The binder covers a mixed surface on a GvpL/GvpF family gas vesicle protein from Methylocystis: an exposed strand edge, hydrophobic patches on nearby helices and loops, and a cluster of charged side chains.

The target sequence is: MRTPDPPETNKAILSIGSSESAISLFAFVDANQICAGQLMDSEESALTLHRAGVVGAIIDSVPIADFCGVDSQRNLQDVSWLARRVRRHAEILARAMQFSPVFPVPFGTLYTSLESLSAFMESHEATIARFLLDASDKEEWELRAAARLDDPIVLDRLARKAWPEWAKLSNGLRYMRLCRDKHMLRDLGRAEAAVVARNLVQELEPLSAGSCDRNLEGTDLIARHAFLVPKGNAAALSQRVAELNGRLGAESVEFTLSGPWPPYSFRPQLNRPLCSSN

The starting design, a 69-residue minibinder, is: MLSKSETLKVLKKRLREAAPEDSQFEVDEIIERGFRPGLDPEPPDEPPHFAVYKGDEPVKVPIYLSGNL

This is the structural model for those sequences.
């Protein structure tokens, strides 16, 4: 069952104009390093490269009704339709990265006209071009640290560290102690995990051209840290994380490494174009 | 109406269920990176949306999901 659209959203959609199609924007790239023919894949529609100076925009033409209007909720609730589009977006960016630095644009960024997109590109050309220069031959990797605080081996080690009497307790008394005080072990384990994660971040940082913490909101993670990594250093970074994970026994932390990604975490904030006058 | 966090959880669940099994580990990453709002600075906590630009100010088209978490 479909929920009703909010009245203000419907009014805003109707104000977009009468265009039957929209431009789906995937990324900005160096227009001198890539052409649309290099982006073809088995599922692609007619991608094009729209140029404004040295900056190219990878775009596609889409029916605006797929994203707005009465029938758009059908597509938005069709999870297979969404999954294919989100994956296609990511795959196009990954392919583009083989040829050019990429300023990634989030899925679902649309323009009603090429003129509007061109105006945006002209207003921000210098900032986008500088980012593309800085991102040349680099890719993003994300390190995630998760606490292993439900593993009985980890809990036993933490308890031996925190409670001198633990080794002498029967299994029944150990169970009762955990029911009462497990939160103390979780706090200890998270503190240990944070130190290990911080040390790994510091160890990996010289392999990168830049790094930053990522938002932990809504997660149980100890750390999320993004690295902008020269492609020649990616194997060393991946190997080091795998070596640490291979030695996990009673450690309170487990690491995962995700990438390569376009440099989402290193984009400049683009200011609004000039002349947003009243 | 679902909060941004609740909407993301539902999207992740449904996309994981629909995605081919050999690509599952990337779904959460794609959602987090692919549904980040527009080209503007990261906005306040709000539901996932498409951004449709006619001029400088986008029209935000929220993604409404009906269903159980």
């Amino acid at each position: 069952m479909r929920t009703p659209d909010p009245p203000e959203t419907n009014k805003a959609i109707l104000s977009i104009g009468s265009s039957e199609s929209a431009i789906s924007l995937f990324a900005f790239v160096d227009a001198n390093q890539i052409c649309a023919g290099q982006l073809m894949d088995s599922e692609e529609s007619a991608l094009t490269l729209h140029r404004a100076g040295v900056v190219g925009a990878i775009i596609d033409s889409v029916p605006i009704a797929d994203f707005c209007g009465v029938d758009s909720q059908r597509n938005l609730q069709d999870v297979s339709w969404l999954a294919r589009r989100v994956r296609r977006h990511a795959e196009i960016l990954a392919r583009a990265m083989q040829f050019s630095p990429v300023f990634p644009v989030p899925f679902g960024t649309l323009y009603t006209s090429l003129e509007s997109l061109s105006a945006f590109m002209e207003s921000h050309e210098a900032t986008i071009a500088r980012f593309l220069l800085d991102a040349s031959d680099k890719e993003e990797w994300e390190l995630r640290a998760a606490a292993r605080l439900d593993d009985p081996i980890v809990l036993d080690r933490l308890a031996r560290k925190a409670w001198p009497e633990w080794a002498k307790l029967s299994n029944g008394l150990r169970y009762m102690r955990l029911c009462r005080d497990k939160h103390m072990l979780r706090d200890l384990g998270r503190a240990e995990a944070a130190v290990v994660a911080r040390n790994l971040v510091q160890e990996l940082e010289p392999l990168s051209a830049g790094s930053c913490d990522r938002n932990l909101e809504g997660t149980d993670l100890i750390a999320r840290h993004a690295f902008l990594v020269p492609k020649g250093n990616a194997a060393a970074l991946s190997q080091r994380v795998a070596e640490l994970n291979g030695r996990l026994g009673a450690e309170s932390v487990e690491f995962t490494l995700s990438g390569p990604w376009p440099p989402y975490s290193f984009r400049p904030q683009l200011n609004r174009p000039l002349c947003s006058s009243n | 109406m679902l909060s941004k966090s609740e909407t993301l959880k539902v999207l992740k669940k449904r996309l994981r269920e629909a995605a081919p099994e050999d690509s599952q580990f990337e779904v959460d990453e794609i959602i987090e990176r692919g549904f980040r709002p527009g080209l503007d600075p990261e906005p306040p906590d709000e539901p996932p949306h498409f951004a449709v630009y006619k001029g400088d100010e986008p029209v935000k088209v929220p993604i409404y999901l009906s269903g159980n978490l």

All structures and changes in binding described here are computed, and none has been checked by experiment. Each mutant is built on and compared with the reference, the best design so far.

Binder loop residue Asp40 has no lasting contact with the target. Where does the D40Y mutant land relative to the reference? Far above it in predicted binding, so D40Y is carried forward. Tyr40 lies against target Phe120, His124, Leu270, Asn271 and Arg272 and hydrogen-bonds to His124, while neighboring binder residues gain contacts too. The ring probably anchors the whole loop.

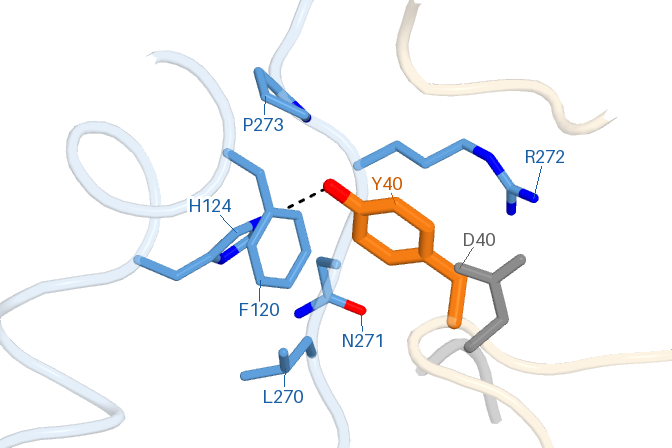
D40Y, with the old side chain gray, the new one orange, and target residues including Phe120, His124 and Leu270 blue. Throughout, dashed lines are the polar contacts of just the one model drawn; the text counts only contacts that most of the models share.

Val52, in the binder's first strand, touches target Ile16 and Leu110. What consequence does V52I have for binding? Predicted binding becomes much weaker, and valine stays. Ile52 keeps Leu110 but loses Ile16, suggesting that even one extra carbon disturbs the fit.

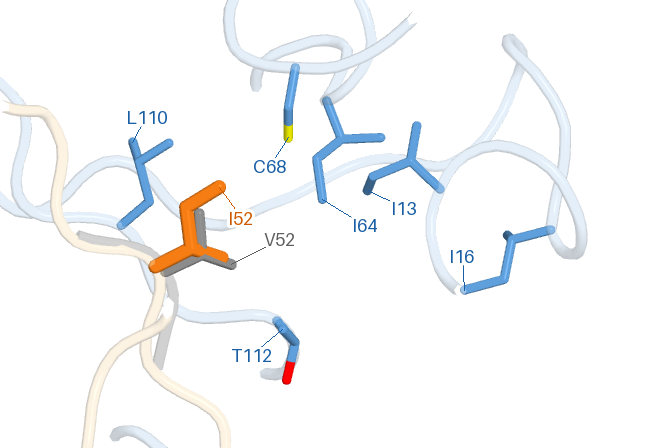
V52I among target Ile13, Ile16, Leu110 and Thr112.

Binder Tyr40 rests on the patch around target Phe120 and His124. Is there any binding benefit from Y40I? None; it is a large predicted liability. Ile40 finds no stable contact, and binder Leu39 loses target Thr109 and Tyr111. Hydrophobicity alone apparently cannot replace tyrosine's reach, flat ring and hydroxyl.

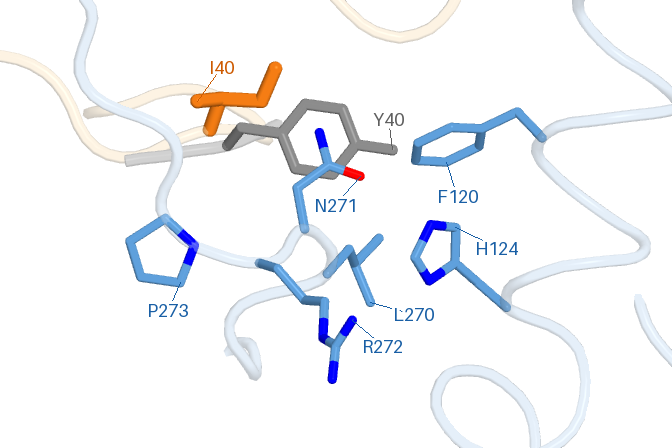
Y40I beside target Phe120, His124 and Leu270.

Leu11, in the binder's first helix, meets target Leu82. True or false: the L11F mutant binds less tightly than the reference? True, as modelled, so leucine stays. Phe11 still touches Leu82, while elsewhere binder Phe25 loses target Ser258. The bulkier ring may shift the helices, though the contacts give no clear explanation.

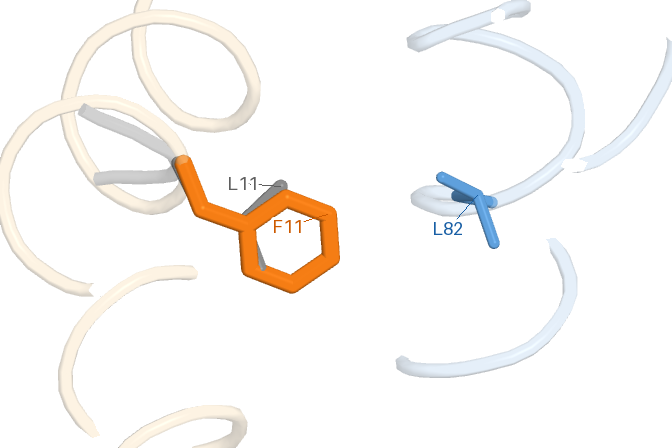
L11F next to target Leu82.

Phe50, in the binder's first strand, nestles among target Phe67, Leu76, Phe107 and Gly108. Does the F50P mutant show enhanced affinity over the reference? No, predicted affinity is greatly diminished. The mutant cannot be placed reliably on the target, so its contacts are unknown. Proline lacks an amide hydrogen and restricts the backbone, which could distort the strand that pairs with the target.

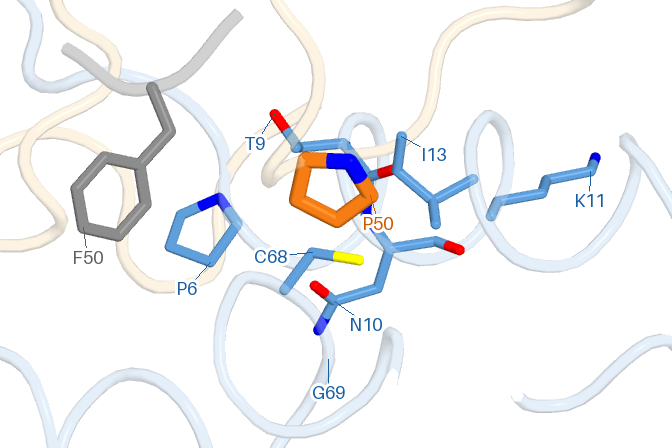
F50P overlaid on the reference pose, with target residues including Ile13, Cys68 and Gly69.

In the binder's loops, Pro41 touches target Gln269 and Glu57 forms a salt bridge with target Arg272. Where does a mutant with P41K and E57R land? Below the reference in predicted binding, and neither mutation is kept. Lys41 still touches Gln269, but Arg57 puts a positive charge beside Arg272. Repulsion is a plausible cause, although losing the rigid proline may also matter.

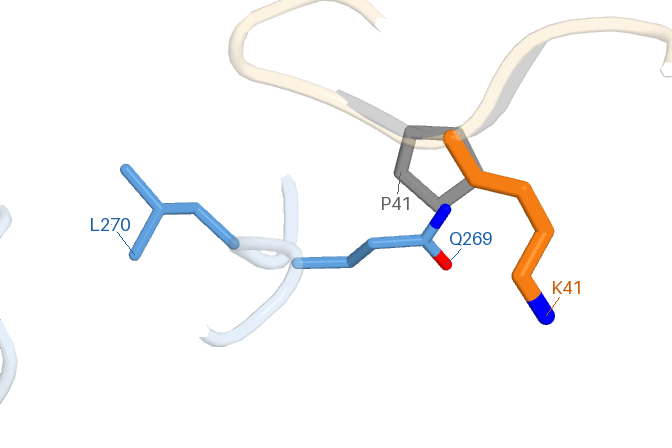
P41K near target Gln269 and Leu270.

Binder loop residue Arg36 lies against target Tyr264 and near Arg214, while binder Phe50 occupies the Phe67 patch. What do R36W and F50W together do to binding? It is predicted to become much weaker. Trp36 makes no lasting contact. Trp50 hydrogen-bonds to target Ser72 and the Phe67 backbone but loses Leu76, and the backbone bond from binder Ala51 to target Gly108 disappears. The larger ring may pry the strands apart, but either mutation could be responsible.

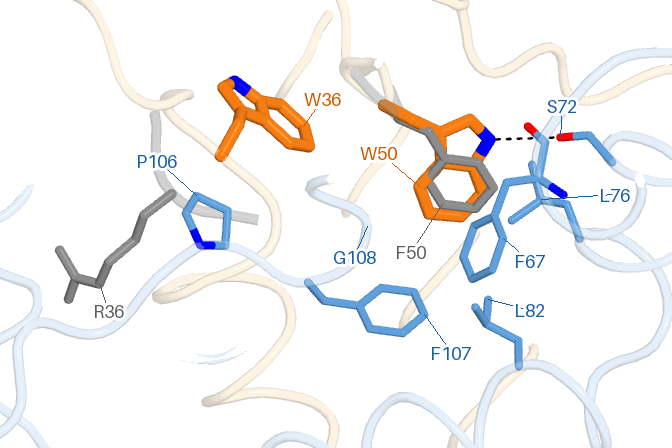
F50W and R36W, with target Phe67, Ser72, Leu76 and Phe107.

Arg33, in the binder's second helix, forms salt bridges with target Glu140 and Glu142; Val59, in its second strand, touches target Ala12. Is there any benefit from R33V with V59I? None; the pair is a predicted liability. Val33 meets target Val86, Ala90 and Trp261, but Ile59 has no steady partner. Both salt bridges go, as does one between binder Glu29 and target Arg144. The cost cannot be assigned to either mutation alone.

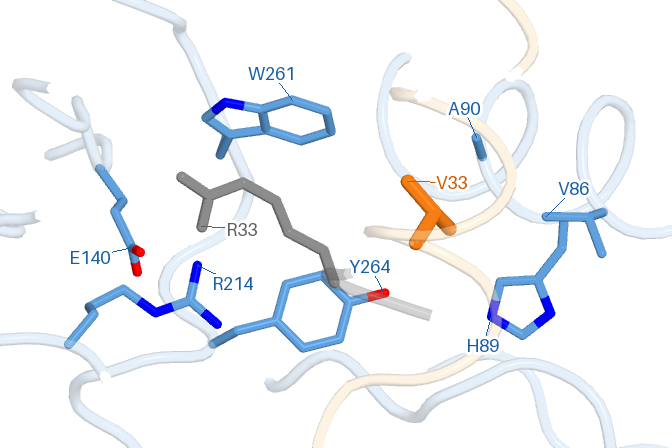
R33V among target Val86, Ala90, Glu140 and Trp261.

Binder Val52 contacts target Ile16 and Leu110, while binder loop residue Ile63 only grazes target Leu76. True or false: V52L with I63M loosens binding? True, by a wide predicted margin, and the reference stands. Leu52 touches target Leu110, Tyr111 and Thr112 but loses Ile16, and Met63 remains peripheral. The resemblance to V52I suggests that position 52 has little room for a larger side chain.

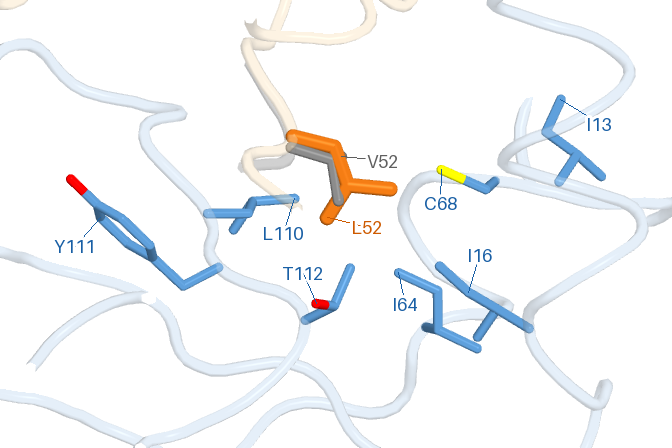
V52L beside target Ile16, Leu110, Tyr111 and Thr112.

Binder loop residue Tyr64 brushes target Pro4, Pro6, Gln73 and Gln77. Does the Y64D mutant show enhanced affinity? Yes, predicted affinity is greatly enhanced, and Y64D joins D40Y in the reference. Asp64 forms a backbone-to-backbone hydrogen bond with target Leu76, which binder Val61 now touches as well. Replacing a bulky, poorly engaged ring with a small polar group may let this segment settle closer.

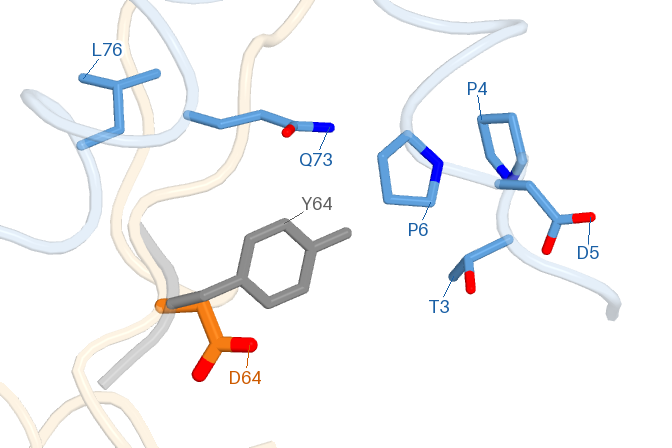
Y64D near target Pro4, Pro6, Gln73 and Leu76.

Glu26, in the binder's second helix, leans on target Trp261. Where does the E26W mutant land relative to the reference? Below it, by prediction, so glutamate stays. Trp26 adds contacts with target Arg87 and Ala90, but binder Arg14 loses its hydrogen bond to target Ser80, and binder Glu32 its salt bridge to target Arg214. Accommodating the ring seems to cost more elsewhere than it gains locally.

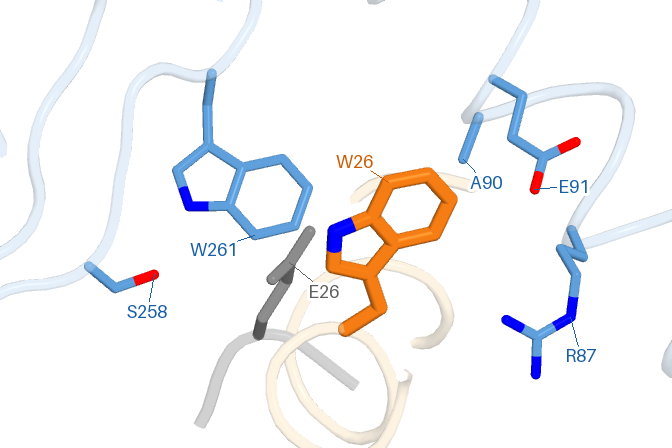
E26W among target Arg87, Ala90 and Trp261.

The backbone of binder loop residue Pro37 hydrogen-bonds to target Arg267. What consequence does P37D have? Essentially none; predicted binding is about the same, and proline is retained. Asp37 only skims target Pro106 and Arg267, suggesting that the proline ring is not essential here.

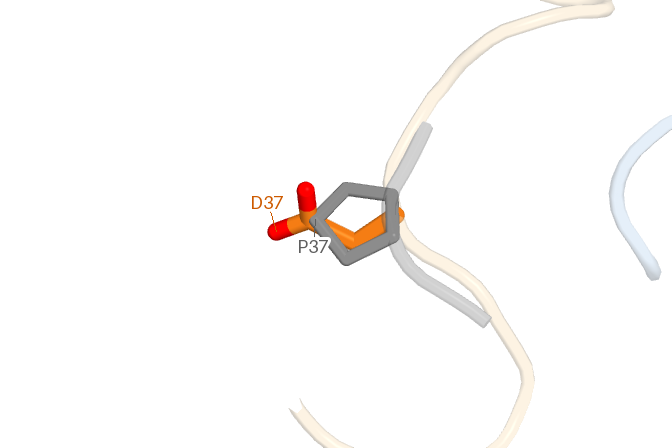
P37D, with no target residue close enough to be drawn.

Binder loop residue Asp22 forms a salt bridge with target Arg87, and binder Phe50 now touches target Leu82 and Leu110 besides its earlier partners. Is there any benefit from D22L with F50I? Yes, a predicted benefit, and both enter the reference. Leu22 hardly reaches Arg87, but binder Glu21 takes over the salt bridge. Ile50 keeps every partner except Leu82. Isoleucine's preference for strands may help, though neither mutation is tested alone. Binder Asp64 loses its backbone bond, so that bond appears dispensable.

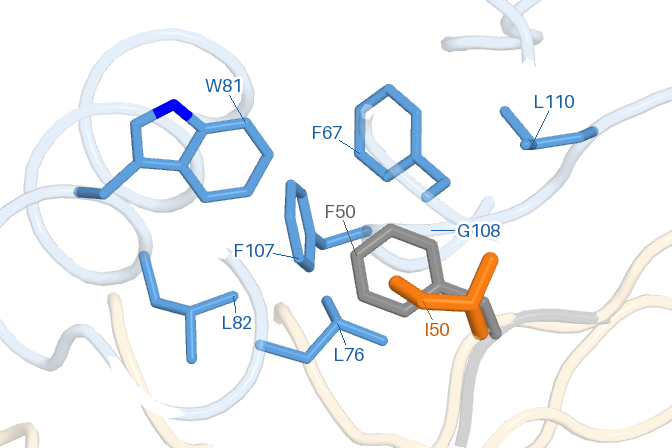
F50I among target Phe67, Leu76, Phe107 and Leu110.

In the binder's first helix, Leu11 touches target Val79, Leu82 and Ala83, while Arg14 lies along Val79, Ser80 and Ala83 and hydrogen-bonds to Ser80. True or false: the mutant with L11I and R14F binds less tightly? False; computed binding is roughly equal, and neither mutation is kept. Ile11 loses Leu82, and Phe14 keeps the packing without the hydrogen bond. Nonpolar contact may be most of what this patch needs.

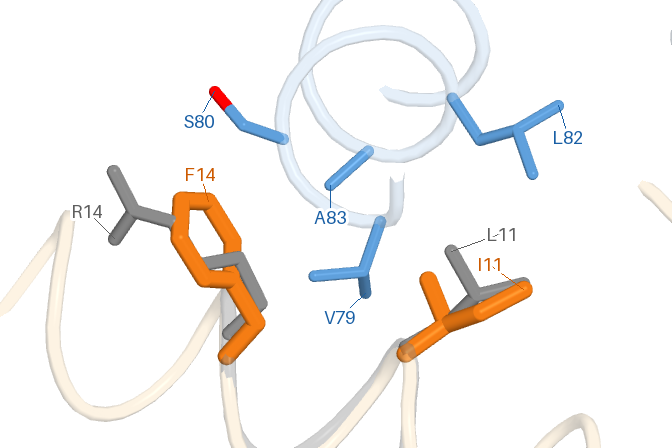
R14F and L11I against target Val79, Ser80, Leu82 and Ala83.

Binder Arg33 pairs with target Glu140 and Glu142 but also sits near the positive target Arg214. Does the R33L mutant show enhanced affinity? No, predicted affinity is comparable, and arginine stays. Leu33 rests on target Ala90, Pro262 and Tyr264. Hydrophobic packing and relief from repulsion may offset the lost salt bridges, so their loss alone is unlikely to explain the earlier result for R33V with V59I.

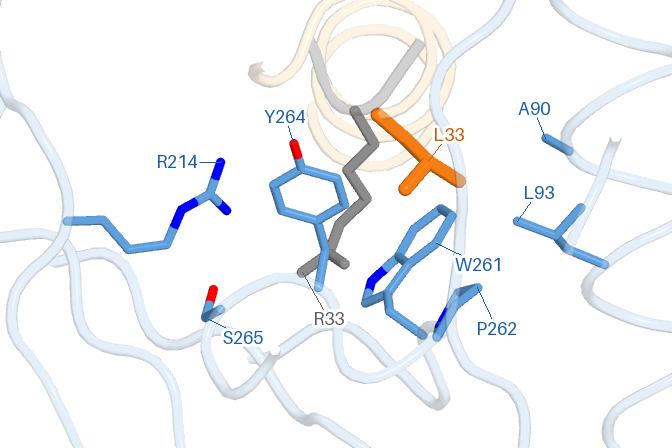
R33L near target Ala90, Arg214, Pro262 and Tyr264.

The best design overall carries D22L, D40Y, F50I and Y64D, and is predicted to bind far better than the start.

Its sequence is: MLSKSETLKVLKKRLREAAPELSQFEVDEIIERGFRPGLYPEPPDEPPHIAVYKGDEPVKVPIDLSGNL

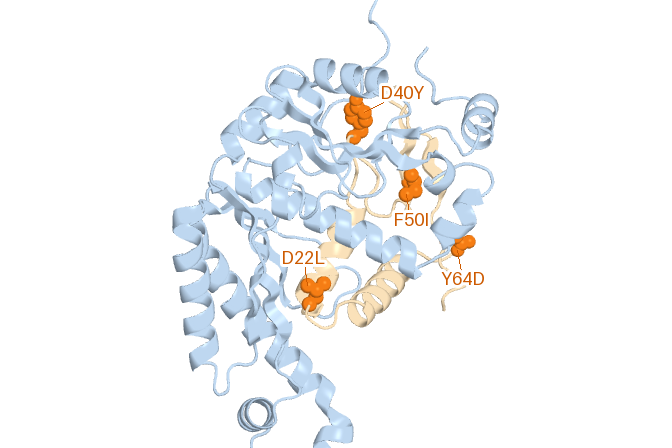
The final complex, with the target pale blue, the binder pale orange, and side chains that differ from the start as orange spheres.

The predictions favor a binder that pairs its backbone at positions 51 and 53 with the target edge from Gly108 to Thr112. Along that binder strand, they favor isoleucine or phenylalanine at 50 and compact valine at 52. In the binder's loops, they favor tyrosine at 40, reaching target Phe120 and His124, and small, polar aspartate over tyrosine at 64. Binder Leu11, Ile30, Phe35 and Leu39 supply further hydrophobic contact, and an acid at 57 complements target Arg272. Binder position 33 accepts arginine or leucine, and 14 and 37 also appear tolerant.

The predictions argue against proline at binder position 50, isoleucine at 40, larger side chains at 52, and bulky rings at 11 or 26. Tryptophan at 36 or 50 and a positive charge at 57 are also suspect, though that evidence comes only from paired mutations.